Side-chain changes in a minibinder for ribosome-binding factor A

The target is bacterial ribosome-binding factor A: MASIKGKNPSQRQLRVGEELRHILVEVFSHQHSGDDLLDKIPITITEVRISPDFQNATVFVLPLGGQHLAEILSALKEKAWYFRKEVAKHLKIRVTPRLVFQADLSFDEAQRIERLLSSAKVKRDIAKEE

The starting minibinder is: QIEEALRSARRVLRRRARLAPEDLRALGVDPDDDDSVAEFAVRLLRGEVPVRRFQRELIEVFGSPAARELFFALHQLGWLIQQRRRRREEEARQ

Here is the predicted structure of the unmutated complex.
């Protein structure tokens, strides 16, 4: 029974992930990374997920207006060392996780699901005919 | 500038009023109060609200294309307000 729960993040993972998100919000609000694009375009952090071993944190980002996503992700990757250093100043745990930045694709995924549901009449008819 | 962006954001929220009023109150935003909309827009930009939950709620109520437009309108408004506040703070120090 307990082994089925191992696929969900632990309470500690959720707590550290949310703490890290708040720290990153503060870092991004006051950061001077030295990259013109990162300093010019505000970036919203939508979620942070920490790995089970606490060595990696996936940071989901959404740039203002959703524009320049590829360039922003490239710049964040190049400056990940800077953001990790800033996070280390505030984080209470002894090991600062590596930061992996990914695009928040919530709207894109929703659009894909909506396209699938637009054929729902066909799918219901197929399932009903079995 | 800001006034036009705020009016646009308010118009979008009102025209997309398929988002239930209870959902907006849970997020701390009153679409008929410009100050409430402005503060929510700044908090959204800064990630100081449950952003992923707000995205999902918008998508559920409005569908992805409309939810995306509404989210980015608020996003833009938040940025404009934040820039104006930063300028005011700089001027006050002089």
């Amino acid at each position: 029974m307990a082994s089925i729960k191992g696929k969900n993040p632990s309470q500690r993972q959720l707590r550290v992930g949310e703490e890290l998100r708040h720290i990153l919000v503060e870092v991004f609000s006051h950061q001077h990374s030295g990259d013109d694009l990162l300093d010019k375009i505000p970036i919203t952090i939508t979620e942070v997920r920490i790995s089970p071993d606490f060595q990696n944190a996936t940071v989901f980002v959404l740039p203002l207006g959703g524009q320049h996503l590829a360039e922003i992700l490239s710049a964040l990757k190049e400056k990940a060392w800077y953001f990790r250093k800033e996070v280390a100043k505030h984080l209470k745990i002894r090991v600062t996780p590596r930061l992996v930045f990914q695009a928040d694709l919530s709207f894109d995924e929703a659009q894909r699901i909506e396209r699938l549901l637009s054929s729902a009449k066909v799918k219901r008819d197929i399932a009903k005919e079995e | 500038q800001i006034e036009e962006a705020l009016r646009s954001a308010r118009r979008v929220l009102r025209r997309r009023a398929r988002l239930a009023p209870e959902d907006l109150r849970a997020l701390g935003v009153d679409p008929d109060d410009d100050d409430s909309v402005a503060e929510f827009a700044v908090r959204l930009l800064r990630g100081e609200v449950p952003v992923r939950r707000f995205q999902r709620e918008l998508i559920e109520v409005f569908g992805s294309p409309a939810a995306r437009e509404l989210f980015f309108a608020l996003h833009q408004l938040g940025w404009l307000i934040q820039q104006r506040r930063r300028r005011r703070e700089e001027e006050a120090r002089q």

All structures here are computed, and so is every verdict on whether binding strengthens, weakens or holds; nothing was measured.

The first variant combines S64A and F72A, for a predicted gain. Binder residue 64 gives up a hydrogen bond to the backbone of target Phe107 but stays against Ala110 and Gln111. Binder Phe72 lay across target Leu62, Gly65 and Gly66, whereas alanine only grazes that loop. Smaller side chains may let the helix settle closer, though neither change is tested alone. This becomes the working design.

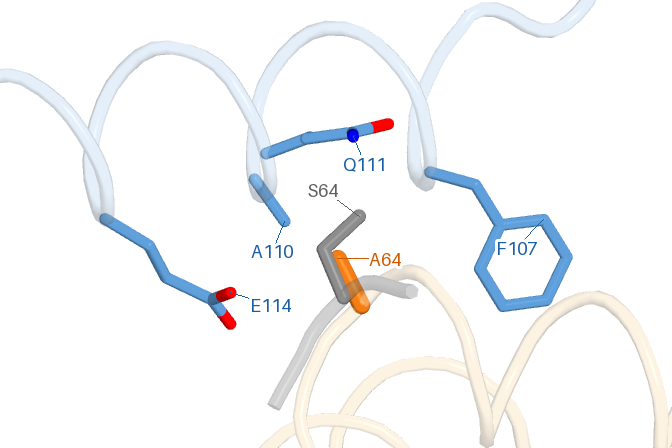
S64A beside target Phe107, Ala110, Gln111 and Glu114, with the old side chain gray, the new one orange and the target's residues blue. Here and below, any dashes link polar atoms that lie close in one sampled model; the discussion ignores those that don't recur across predictions.

Q1S, A66G and H75Q together bring a predicted gain. Only position 75 meets the target. Glutamine keeps the histidine's hydrogen bond to target Thr44 and adds one to the backbone of Leu62, while leaving Pro42 and Ile43. Its flexible amide plausibly suits these polar groups. All three changes carry forward.

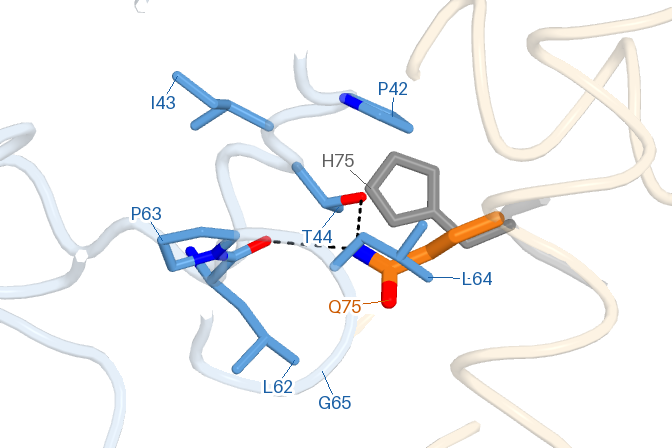
H75Q among target Pro42, Thr44, Leu62 and Leu64.

With V29L, A38R and A67G, predicted binding holds level. Binder positions 29 and 38 lie off the interface, and glycine at 67 loses most of the alanine's contact with target Phe107. That is tolerated in this combination, but the working design stays as it is.

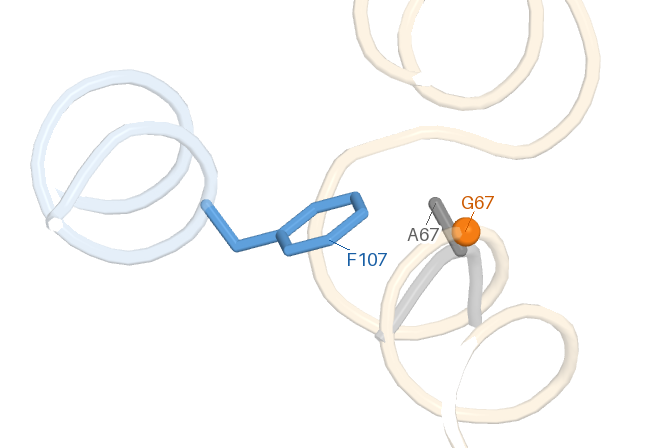
A67G next to target Phe107.

V49A, F71L and A72G produce a large predicted loss. Binder Phe71 spans target Thr44, Leu62 and Phe107, while leucine reaches only Phe107, probably leaving a hydrophobic patch underfilled. Binder positions 49 and 72 have only glancing contacts either way, although glycine could also loosen the helix.

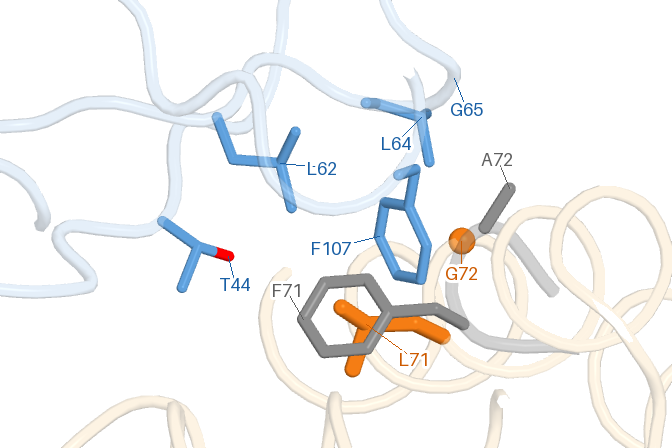
F71L and A72G with target Thr44, Leu62, Leu64 and Phe107.

The variant carrying R52L, G63A and A64L shows a large predicted loss. Binder Arg52 forms salt bridges with target Glu47 and Asp104 and a hydrogen bond to Ser106, none of which leucine can supply. The binder moves, and all three changed positions end up off the target. Lost charge pairing is a likely cause, as is crowding where binder Ala64 sat against target Ala110 and Gln111.

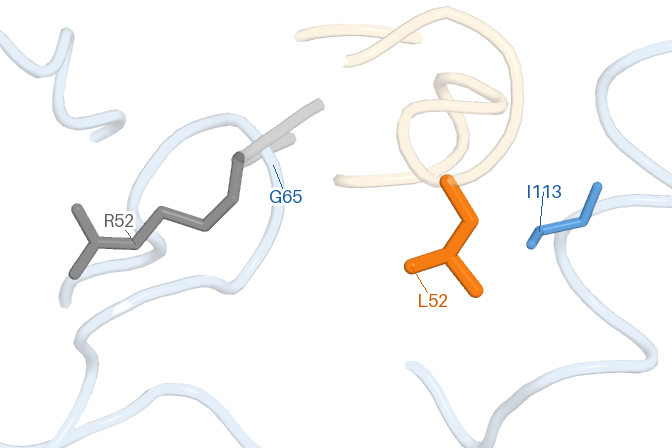
R52L with target Gly65 and Ile113, the old binder overlaid on the new pose.

Pairing V51F with Q76V leads to a large predicted loss. Binder Val51 rests on target Thr44 and Thr46, but the bigger phenylalanine keeps only Thr46, and nearby binder Gln55 switches its hydrogen bond from target Asp104 to Ser106. The ring may be too bulky here. Binder Val76 still meets target Leu64, though valine is a poorer helix former than glutamine.

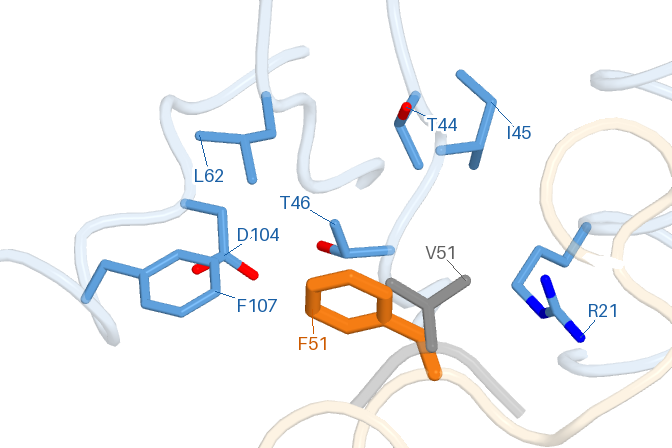
V51F near target Thr44, Thr46, Asp104 and Phe107.

R52G with F71S gives a large predicted loss, and the model can no longer place the binder reliably. The changes remove both the arginine that pairs with the target's acids and the ring that covers its hydrophobic patch. There are no trustworthy new contacts to interpret.

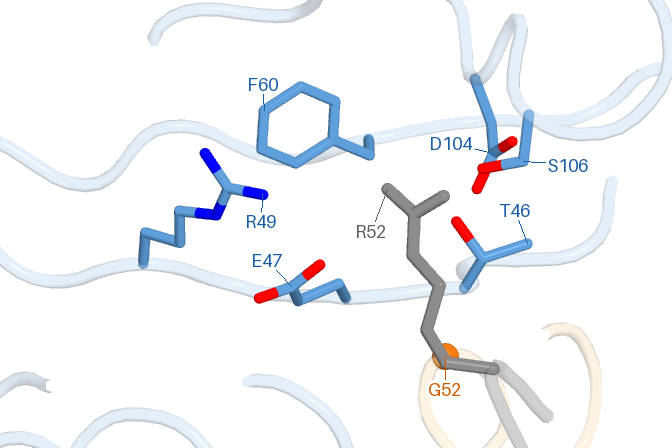
R52G with target Glu47, Asp104 and Ser106.

L45Q and Q75M leave predicted binding about the same. Binder residue 45 only skims target Val25 before and after. Methionine at 75 trades the glutamine's hydrogen bonds for nonpolar contact with target Pro42, Thr44, Leu62 and Leu64, suggesting that this site accepts either chemistry. The working design keeps its leucine and glutamine.

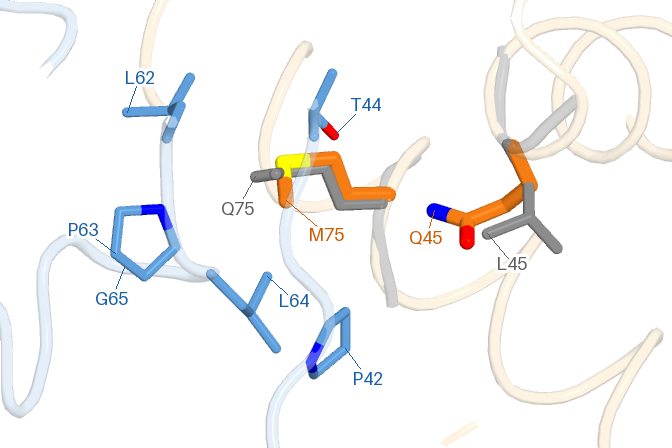
Q75M and L45Q with target Pro42, Thr44, Leu62 and Leu64.

For G63N plus F71Y, the result is a large predicted loss. Tyrosine retains target Leu62 and Phe107 but loses Thr44, as does binder Val51. Its hydroxyl may be hard to accommodate in a close nonpolar fit. Binder residue 63 still just brushes target Glu114, but replacing a loop glycine could strain the backbone.

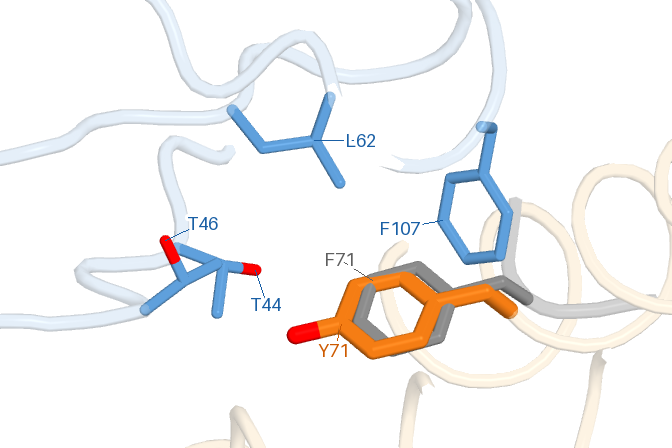
F71Y among target Thr44, Thr46, Leu62 and Phe107.

Q55L, I59V and A72K add up to a large predicted loss. Leucine at 55 stays against target Phe107 but cannot make the glutamine's hydrogen bond to Asp104, which may be the main cost. Binder Val59 keeps the isoleucine's partners with less bulk, and Lys72 puts a long side chain back against target Leu64 and Gly65.

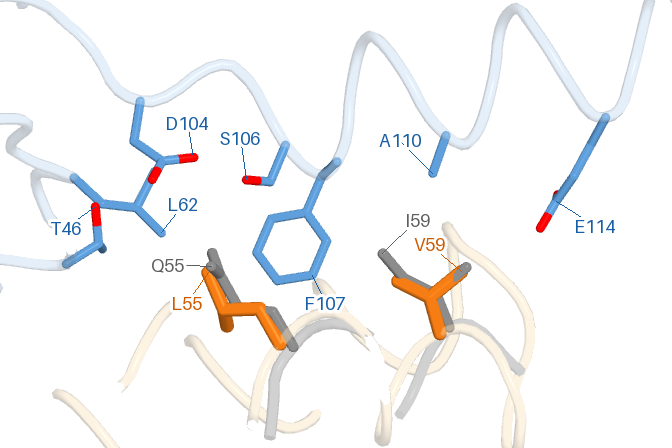
Q55L and I59V near target Asp104, Phe107 and Ala110.

Introducing L27I, L45W and L58Q yields a predicted gain. Where binder Leu45 hardly reached target Val25, the broad tryptophan ring lies against Pro42 and Ile43. Binder positions 27 and 58 make no lasting contact with the target, so the ring is the visible difference, but its contribution is not isolated. This variant is now the working design.

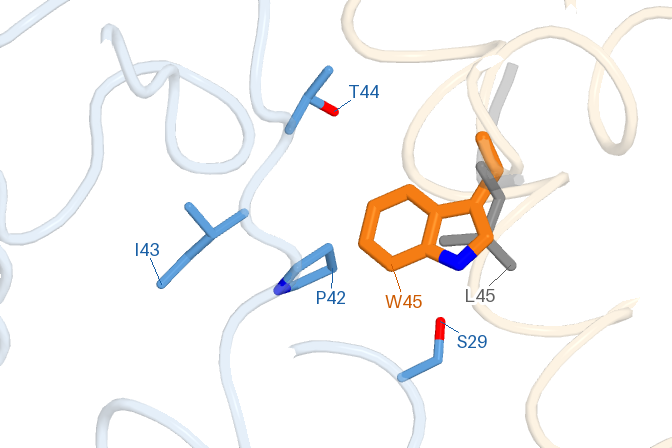
L45W beside target Ser29, Pro42, Ile43 and Thr44.

S8A and E22A make no appreciable difference to predicted binding. Both binder positions are away from the target before and after, and neither change is kept.

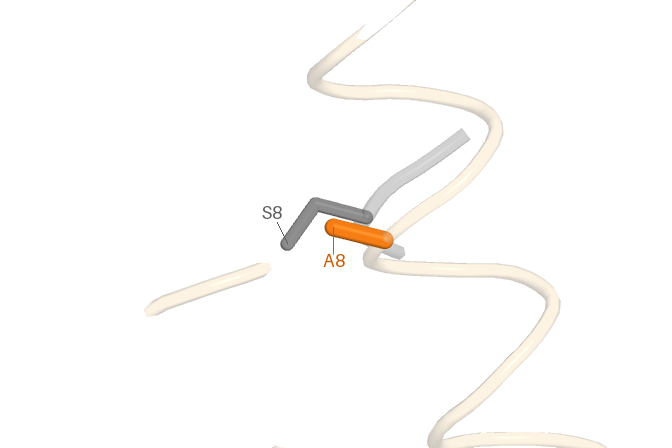
S8A, with no target residue close enough to draw.

A17D, D33S and A67G come out as a predicted loss. Glycine again weakens the contact with target Phe107, and this time the binder repositions, with its Gly47 losing backbone hydrogen bonds to target Arg21 and His22. Binder positions 17 and 33 are off the interface, but since A67G was tolerated earlier, they may share responsibility.

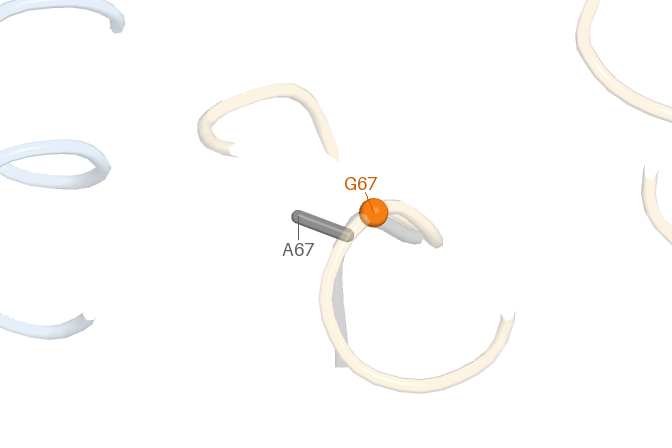
A67G with the old binder overlaid on the new pose and no target residue near enough to draw.

Under V29L, W45N and E91R, predicted binding is essentially unchanged. Binder positions 29 and 91 do not engage the target. Asparagine at 45 gives up target Pro42 and Ile43 and merely grazes Val25, which cautions against crediting the earlier gain to tryptophan alone. The working design retains Trp45.

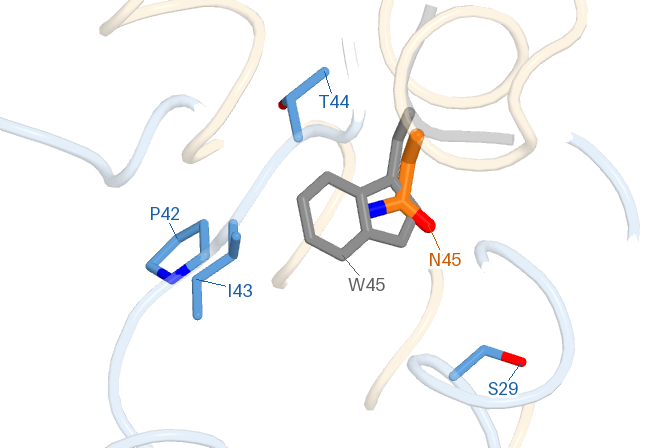
W45N beside target Ser29, Pro42, Ile43 and Thr44.

Combining R52S, I59M and R68T brings a large predicted loss. Serine is too short and uncharged to replace the salt bridges to target Glu47 and Asp104. Binder Met59 slips off target Phe107, and Thr68 keeps that ring but loses the arginine's salt bridge to Asp108. Each change removes something, so the cost may well be shared.

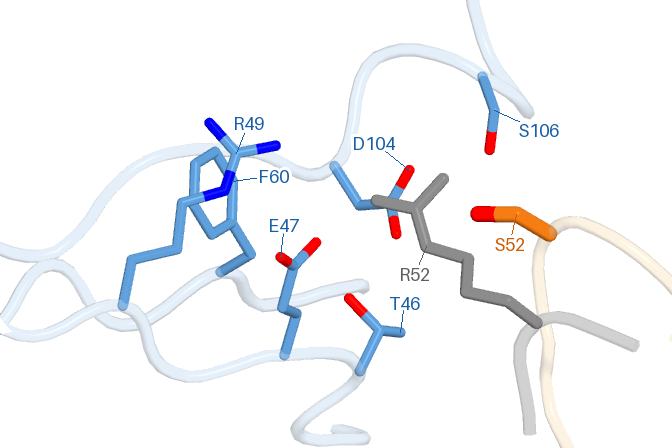
R52S with target Glu47, Asp104 and Ser106.

A17D with E91R results in a predicted loss. Neither binder position touches the target, so contacts do not explain it. E91R was tolerated before, while both variants containing A17D fall back, hinting that aspartate disturbs the binder's first helix.

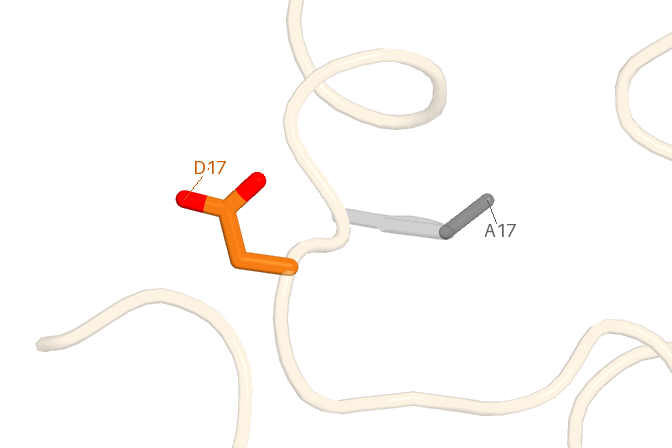
A17D with the old binder overlaid on the new pose and no target residue within drawing range.

A67G and I81L register a large predicted loss. Contact with target Phe107 thins at binder position 67, the binder sits differently, and its Gly47 again lets go of target Arg21 and His22. Binder residue 81 is outside the interface. Given its earlier neutral showing, glycine at 67 seems to be a weakness whose cost depends on the surrounding sequence.

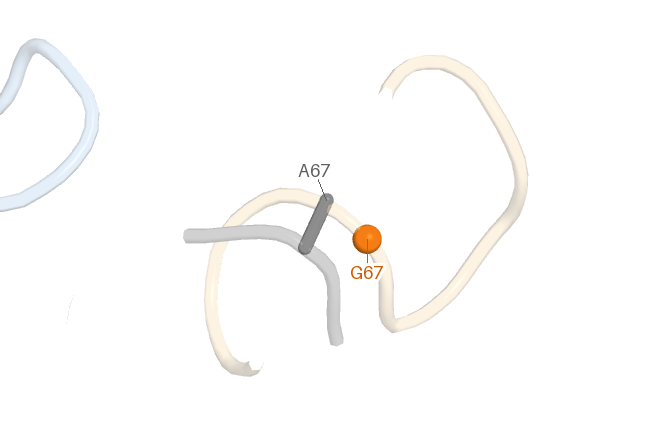
A67G after overlaying the old binder on the new pose, with no target residue close enough to show.

Q55Y, A64S and A67G give a large predicted loss. Tyrosine at 55, like leucine, keeps target Phe107 but drops the hydrogen bond to Asp104. Binder Ser64 loses its close fit against the target's helix, and Gly67 leaves Phe107 altogether. The grip on this helix appears to loosen at several points at once.

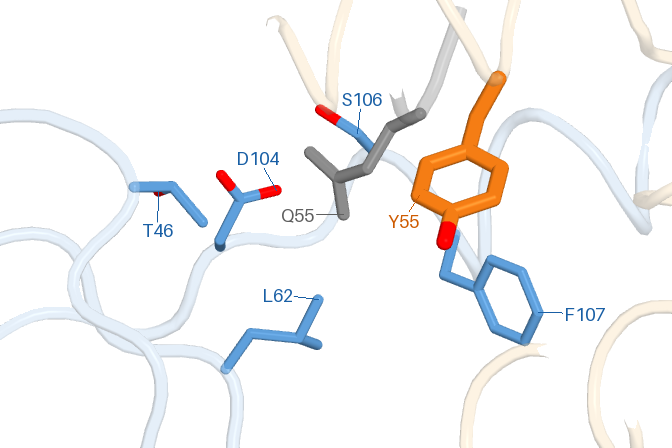
Q55Y near target Asp104, Ser106 and Phe107.

The best design overall is the variant that introduced L27I, L45W and L58Q, which also carries Q1S, S64A, A66G, F72A and H75Q. It shows a large predicted gain over the start, with a confidently modelled interface.

Its sequence is: SIEEALRSARRVLRRRARLAPEDLRAIGVDPDDDDSVAEFAVRLWRGEVPVRRFQREQIEVFGAPGARELFAALQQLGWLIQQRRRRREEEARQ

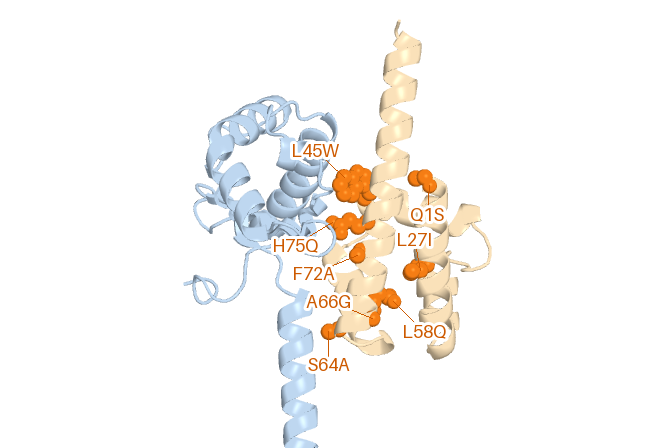
The whole final complex, with the target pale blue, the binder pale orange and side chains that differ from the start as orange spheres.

The predictions favor a binder that surrounds target Phe107 and answers the acids beside it. Binder Phe71 supplies a plain aromatic ring across target Thr44, Leu62 and Phe107, with Ile59 and Ala67 adding nonpolar cover on Phe107. Position 52 favors arginine for target Glu47 and Asp104, position 55 favors glutamine for Asp104, and binder Arg68 pairs with target Asp108. Small side chains suit the close approaches: valine at binder position 51 and alanine at 64 and 72. There is more freedom toward target Pro42, where binder position 75 accepts glutamine or methionine and position 45 tolerates several residues.

The predictions discourage removing the charge at binder position 52, swapping the ring at 71, losing the hydrogen bond at 55 or adding bulk at 51, 63 and 64. Glycine at 67 and aspartate at 17 also look risky. Because every variant combines changes, these preferences are inferred from patterns and remain uncertain for any single position.